The binder covers a patch of Escherichia coli thioredoxin 2 where loops meet short stretches of helix, offering a tryptophan, other nonpolar groups and several charged side chains. It is a 93-residue minibinder that meets this surface with its first two helices.

Target sequence: MNTVCTHCQAINRIPDDRIEDAAKCGRCGHDLFDGEVINATGETLDKLLKDDLPVVIDFWAPWCGPCRNFAPIFEDVAQERSGKVRFVKVNTEAERELSSRFGIRSIPTIMIFKNGQVVDMLNGAVPKAPFDSWLNESL

Starting binder sequence: GLKLLTEKQQQSFFRGASRIYEALEERGASEETLERLEDFAQSLLRDPTWEGLAELLKEYPDLYELFKEEMSEDFLKDFEEFLREREEEKARQ

Predicted complex (target, then binder):
């Protein structure tokens, strides 16, 4: 499978049975699966979406109370699903072009991408159990 | 039609909204007040026009003083210019 380094955006080829072996990027040496939520910008998002893993994006802003309450839930799930799903956040305050491109009309908005295409979306913050259930159904 | 805020103007607005949120939080503002700021910002997210902003400030007069304090000088100058142009247009009609 091909996965995108979250630090330098180089594409890395990993055998599917070796994902749990804590692989490092061949270009920059950064851990490919560190369980972190990846902050994306207009310069990096298109590359991140080339990942063979599903990519889940949290569109948020600092002025949004529900966004701030959801962030720890998103982080916990990102740790739990490291190596299986990419978790990305986009600050819509900073990334107005991305917000416009994806038609963001309210936040938080969570989108699931597979093969660079939106396959599902969720408007609003949810508790962890419903979020896990939604991911299991949509991934 | 309606005049859109540029992406730079929108970014300036939302950065100001974040500063207002932080200031209100530090003052111990009620959850209701913080929700009003969020509603204000969400409304401009949906309708990023100068007309939309002008109408929002009429609906949320309690936020207007903080808006003037936290928005950049350039943003406020652009807003005031919009208001002047709109008044000049009305005078011609």
């Amino acid at each position: 499978m091909n996965t995108v380094c979250t630090h330098c955006q180089a594409i890395n080829r990993i055998p599917d049975d070796r994902i749990e072996d804590a692989a490092k990027c061949g270009r920059c040496g950064h851990d490919l699966f560190d369980g972190e939520v990846i902050n994306a910008t207009g310069e990096t998002l298109d590359k991140l979406l080339k990942d063979d893993l599903p990519v889940v994006i949290d569109f948020w802003a600092p002025w949004c109370g529900p966004c701030r309450n959801f962030a720890p839930i998103f982080e916990d799930v990102a740790q739990e699903r490291s190596g299986k799903v990419r978790f990305v956040k986009v600050n819509t305050e900073a990334e107005r072009e991305l917000s416009s491109r994806f038609g963001i009309r309210s936040i938080p908005t969570i989108m699931i991408f597979k093969n660079g295409q939106v396959v599902d979306m969720l408007n609003g913050a949810v508790p962890k159990a419903p979020f896990d259930s939604w991911l299991n159904e949509s991934l | 039609g309606l005049k859109l805020l540029t992406e730079k103007q929108q970014q300036s607005f939302f950065r100001g909204a974040s500063r207002i949120y932080e200031a209100l939080e530090e003052r111990g503002a009620s959850e209701e007040t913080l929700e009003r700021l969020e509603d204000f910002a969400q409304s401009l997210l949906r309708d990023p026009t100068w007309e939309g902003l002008a109408e929002l400030l009429k609906e949320y007069p309690d936020l207007y003083e903080l808006f003037k304090e936290e928005m950049s000088e350039d943003f406020l100058k652009d807003f005031e210019e919009f208001l002047r142009e709109r008044e000049e247009e009305k005078a011609r009609q």

The target's Trp63 is surrounded by binder residues Phe14, Ala17 and Tyr21 from helix 1 and Glu38, Ala41 and Gln42 from helix 2. Helix 1 also reaches the target's Arg68, Glu93, Ala94, Arg96 and Glu97, while helix 2 lies against the target loop from Arg105 to Ile107.

Nothing here is measured in a lab: the structures are computed, and each effect is judged from the predicted interface. Every candidate is built on the best design so far, the current lead, and compared with it.

## Candidate 1

What do Q11K, Y21R and L37F together do to predicted affinity?

Result: They reduce it greatly. In the lead, binder Gln11 hydrogen bonds to the backbone of target Ala94, binder Tyr21 rests against target Trp63 and Arg68, and binder Leu37 makes no lasting contact. The altered binder cannot be placed reliably, and no single substitution can be blamed.

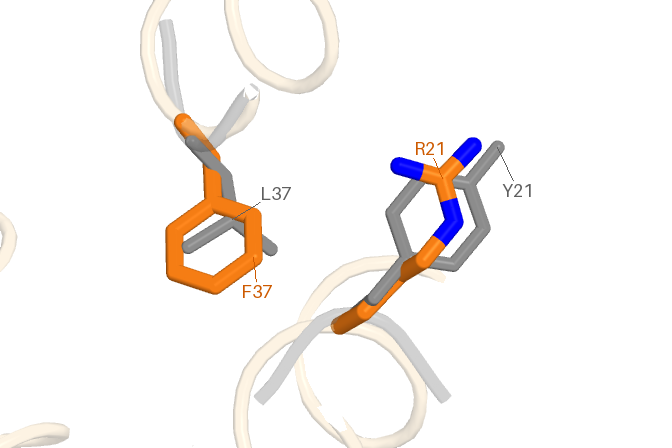
Y21R and L37F, with the old binder laid onto the new pose, old side chains gray and new ones orange; target residues, blue when shown, are too distant to draw. These views use one predicted model apiece and draw its polar contacts as dashes; only those that persist from model to model count as bonds in the text.

## Candidate 2

Is the P48L variant predicted to be a stronger or weaker binder than the current lead?

Result: Stronger. Pro48, in a binder loop, has no consistent contact with the target, whereas leucine just grazes target Arg96. A little extra packing or a freer backbone may help, though so faint a contact hardly explains the gain. P48L is carried forward.

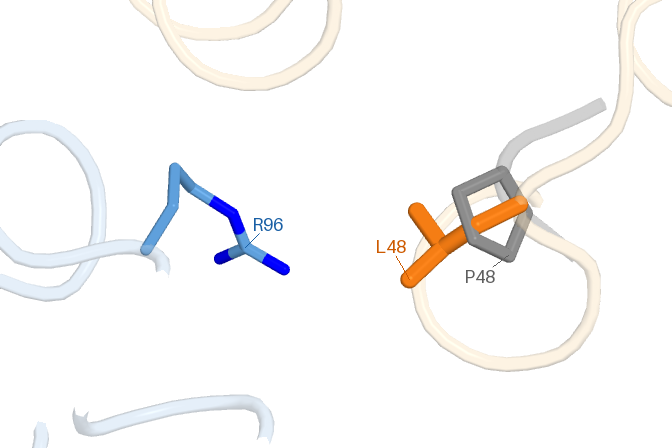
P48L with target Arg96.

## Candidate 3

Does the variant with R15S, S18G and L37F lose predicted affinity?

Result: Yes, a great deal. In the lead, binder Arg15 lies against target Glu93 and binder Ser18 hydrogen bonds to it. Serine lacks arginine's reach and charge, and glycine has no hydroxyl and tends to loosen helices. Either could matter, as could binder Phe37, but the variant yields no dependable complex to inspect.

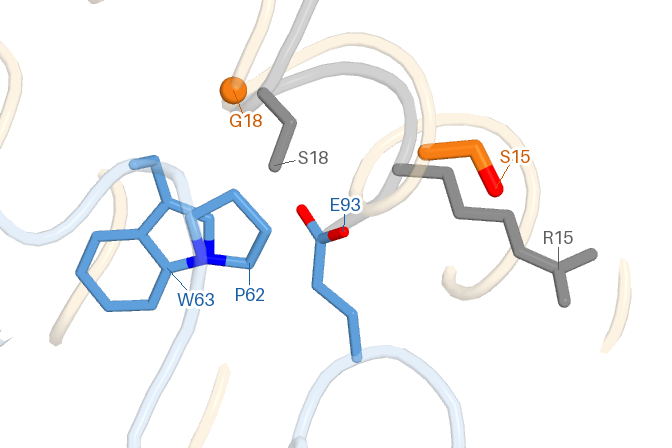
S18G and R15S with target Pro62, Trp63 and Glu93.

## Candidate 4

Does R15S alone improve or worsen modelled binding?

Result: It worsens it sharply. Replacing binder Arg15 with serine is enough to leave the binder's position uncertain. The likely reason is that the acidic target Glu93 loses a long, positively charged partner. This substitution could by itself account for the previous outcome.

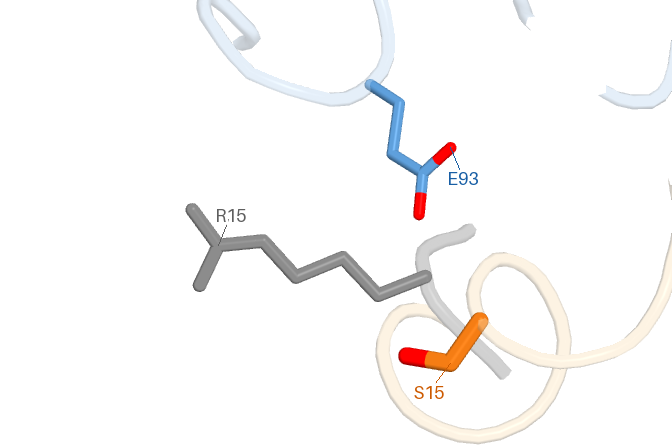
R15S with target Glu93.

## Candidate 5

With F14Y, E38W and R46E, does predicted binding match, exceed or fall short of the current lead's?

Result: It falls far short. In the lead, binder Phe14 nestles among target Trp63, Glu93 and Arg96, binder Glu38 touches target Trp63 and Pro66, and binder Arg46 meets target Arg105. The substitutions add a hydroxyl, introduce a bulky ring and reverse a charge. Crowding near target Trp63 is plausible, but no trustworthy arrangement emerges to confirm it.

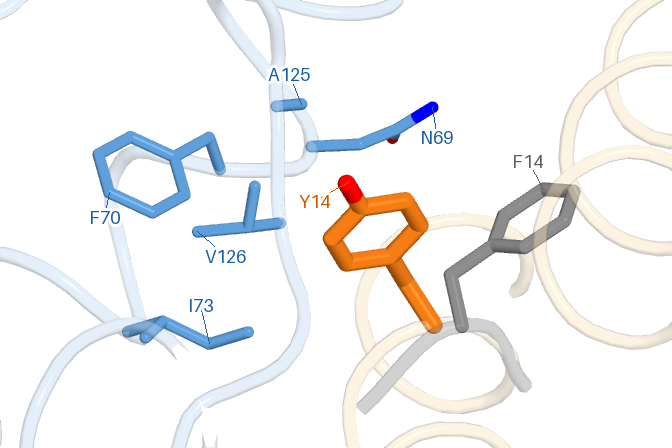
F14Y, with the old binder laid onto the new pose, and target Asn69, Phe70, Ile73, Ala125 and Val126.

## Candidate 6

What do Q10E, Q11K and L83R do to computed affinity?

Result: They lower it steeply. Binder position 10 trades a hydrogen bond with target Arg96 for a salt bridge. Binder Lys11 also leans on that arginine, giving up glutamine's bond to target Ala94, while position 83 in binder helix 5 stays off the interface.

Elsewhere, binder Tyr21 and Arg46 lose their packing against target Arg68 and Arg105, respectively, and binder Glu7 comes close to the like-charged target Glu97. These costs may outweigh both the salt bridge and new contacts with target Pro62 and Cys64.

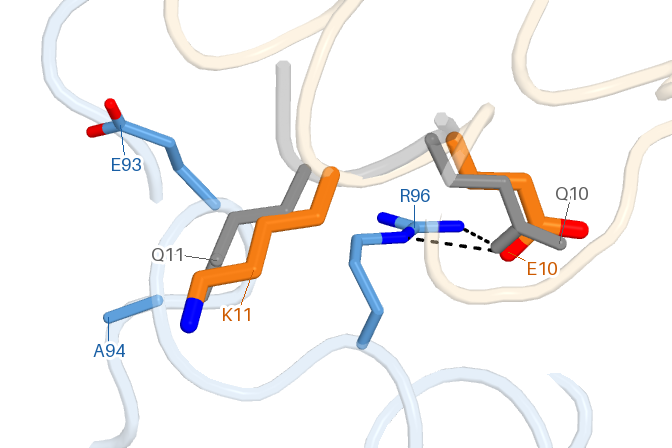
Q11K and Q10E with target Glu93, Ala94 and Arg96.

## Candidate 7

Is the R15K variant expected to bind more strongly or more weakly than the current lead?

Result: Neither, it is about on par. Lysine rests against target Glu93 as arginine does. Set beside the serine result, this suggests that a long, positive side chain is what binder position 15 needs. The lead keeps Arg15.

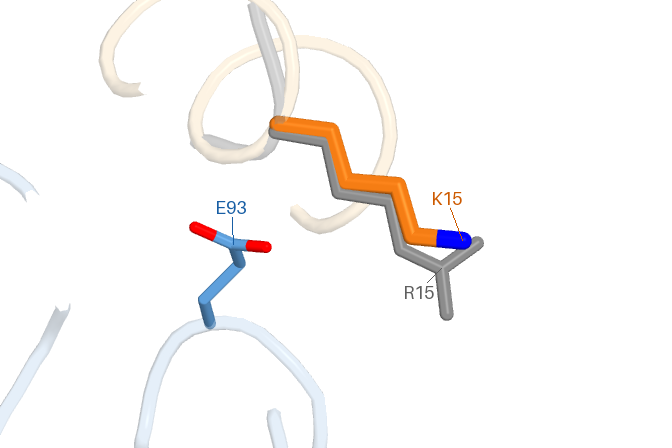
R15K with target Glu93.

## Candidate 8

Do F14D, Y21V and R46W cost the binder predicted affinity?

Result: Yes, the loss is large. Two binder rings that flank target Trp63 give way to a small acid and a short branched side chain, and tryptophan replaces the arginine beside target Arg105. Lost aromatic packing is a reasonable guess, although the variant's placement is too uncertain to show it.

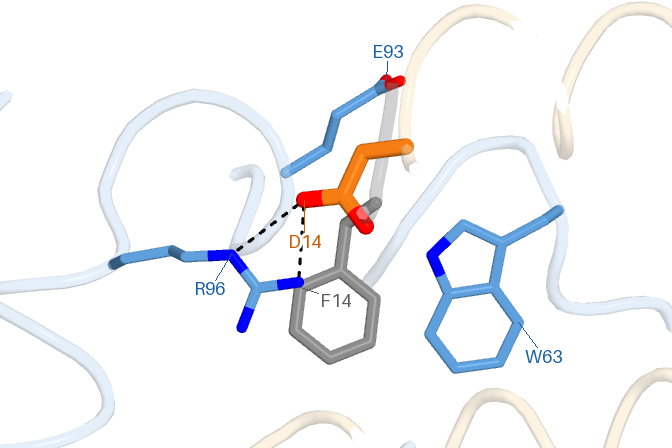
F14D with target Trp63, Glu93 and Arg96.

## Candidate 9

Do F14E, Q42L and L48Q improve or worsen predicted binding?

Result: They worsen it severely, and no clear binding geometry remains. Glutamate puts a negative charge where binder Phe14 meets target Trp63 and Glu93. Leucine's side chain cannot reproduce the hydrogen bond from binder Gln42 to the backbone of target Ile107, and the helpful binder Leu48 is gone. Any of these may contribute.

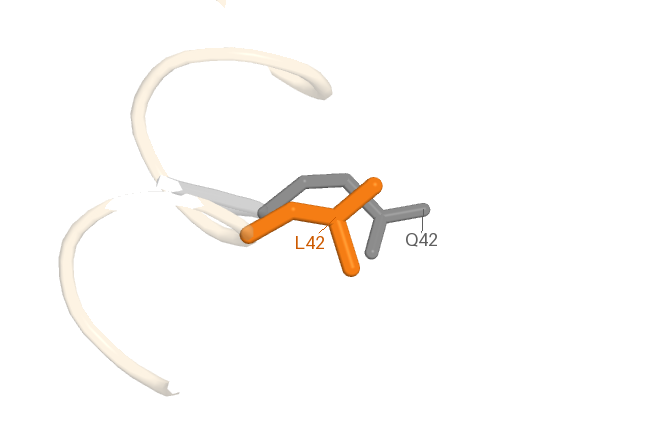
Q42L, with the old binder laid onto the new pose and no target residue near enough to draw.

## Candidate 10

Does the variant with Q10Y, R15Y and Q42S retain, exceed or fall short of the current lead's modelled binding?

Result: It falls short by a wide margin. In the lead, these binder positions engage target Arg96, Glu93, and Trp63 with Ile107, respectively. The tyrosines may fit poorly in place of flexible polar side chains, and serine may be too short to reach the target backbone. Without a reliable complex, these effects remain conjecture.

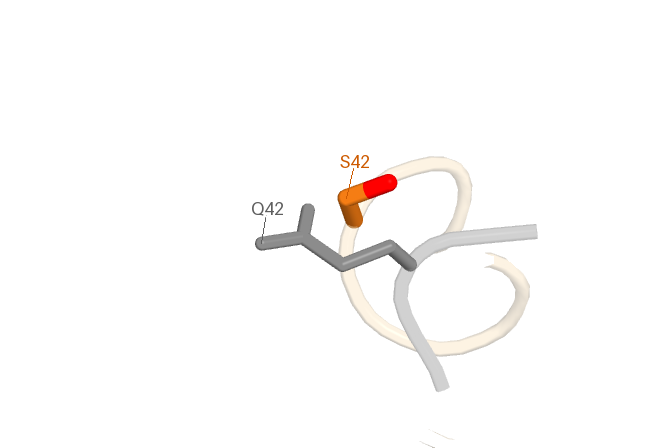
Q42S, with the old binder laid onto the new pose and no target residue within drawing range.

## Candidate 11

What do Q11R, L44M and E59K do to predicted affinity?

Result: They raise it greatly. Binder Arg11 replaces glutamine's hydrogen bond with packing against target Ala94 and Arg96. Binder positions 44 in helix 2 and 59 in helix 3 make no lasting target contact before or after. Arginine's broader contact is a tempting explanation, but it is not tested alone. All three substitutions are carried forward.

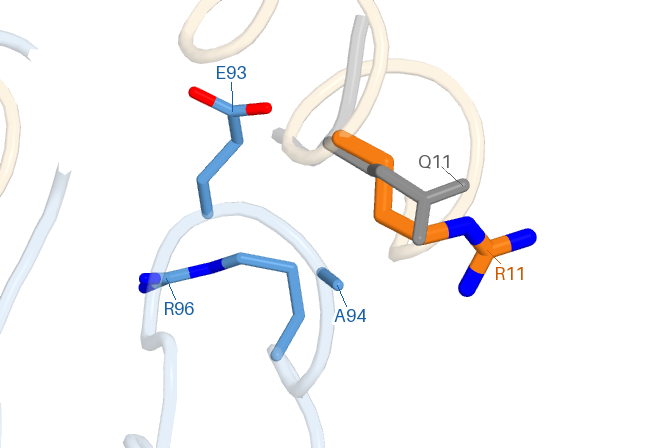
Q11R with target Glu93, Ala94 and Arg96.

## Candidate 12

Do L4K, A54V and E65K give a stronger or weaker predicted binder than the current lead?

Result: Slightly stronger. These positions lie in a binder loop, helix 3 and helix 4, and neither the old nor the new side chains engage the target consistently. Contacts do not explain this small gain. All three join the lead.

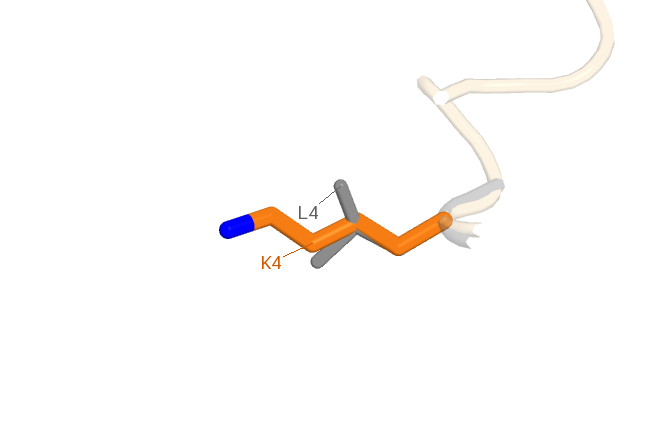
L4K, with no target residue close enough to draw.

## Candidate 13

Does the variant with E7L, K77R and E87G lose computed affinity?

Result: No, it is roughly preserved. Binder Glu7 lies against target Glu97, whereas leucine meets target Arg96, and binder Arg11 loses touch with target Ala94. The other two positions, in binder helix 5, remain off the interface. Small gains and losses may cancel, and the lead is unchanged.

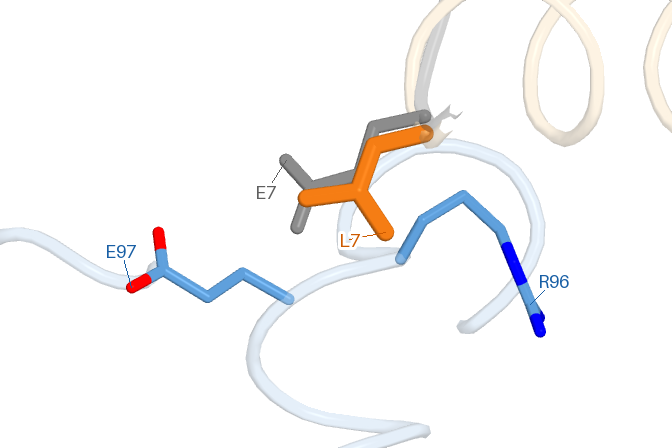
E7L with target Arg96 and Glu97.

## Candidate 14

Does Y21R improve or worsen predicted binding?

Result: Neither; it looks neutral. Binder Arg21 keeps tyrosine's packing against target Trp63 and adds a hydrogen bond to its backbone. That benefit may be offset by the nearby positive charge of target Arg68 and the loss of contact between binder Arg11 and target Ala94. Y21R alone thus seems unlikely to explain candidate 1, though the background differs. The lead keeps Tyr21.

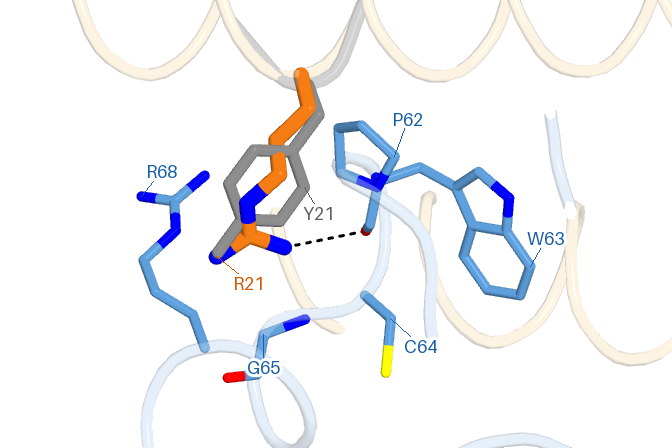
Y21R with target Pro62, Trp63, Cys64, Gly65 and Arg68.

## What this target wants

The best design is candidate 12, which carries L4K, Q11R, L44M, P48L, A54V, E59K and E65K. It is predicted to bind far better than the start, with a confidently modelled interface.

Final binder sequence: GLKKLTEKQQRSFFRGASRIYEALEERGASEETLERLEDFAQSMLRDLTWEGLVELLKKYPDLYKLFKEEMSEDFLKDFEEFLREREEEKARQ

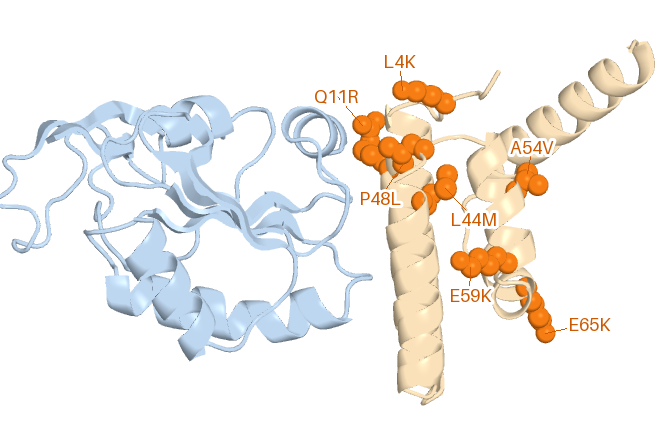
The final complex, with the target pale blue, the binder pale orange and side chains that differ from the start as orange spheres.

The predictions favor enclosing target Trp63 with the binder's aromatic Phe14, small Ala17 and Ala41, and a large side chain, tyrosine or arginine, at position 21. Binder Gln42 touches the same tryptophan and hydrogen bonds to the backbone of target Ile107, while binder Leu45 and Arg46 cover that target loop. Phe14 and Gln42 look important, although they are only ever changed alongside other residues.

Around this core, the clearest preference is for arginine or lysine at binder position 15, facing target Glu93. The best design also keeps polar links from binder Gln10, Ser18 and Glu25 to target Arg96, Glu93 and Arg68, respectively. Binder Leu48 is favored over proline, and binder Arg11 is favored in company with Met44 and Lys59.

The predictions argue against serine at binder position 15, and against combinations that put an acid at position 14 or replace several of these interface side chains at once.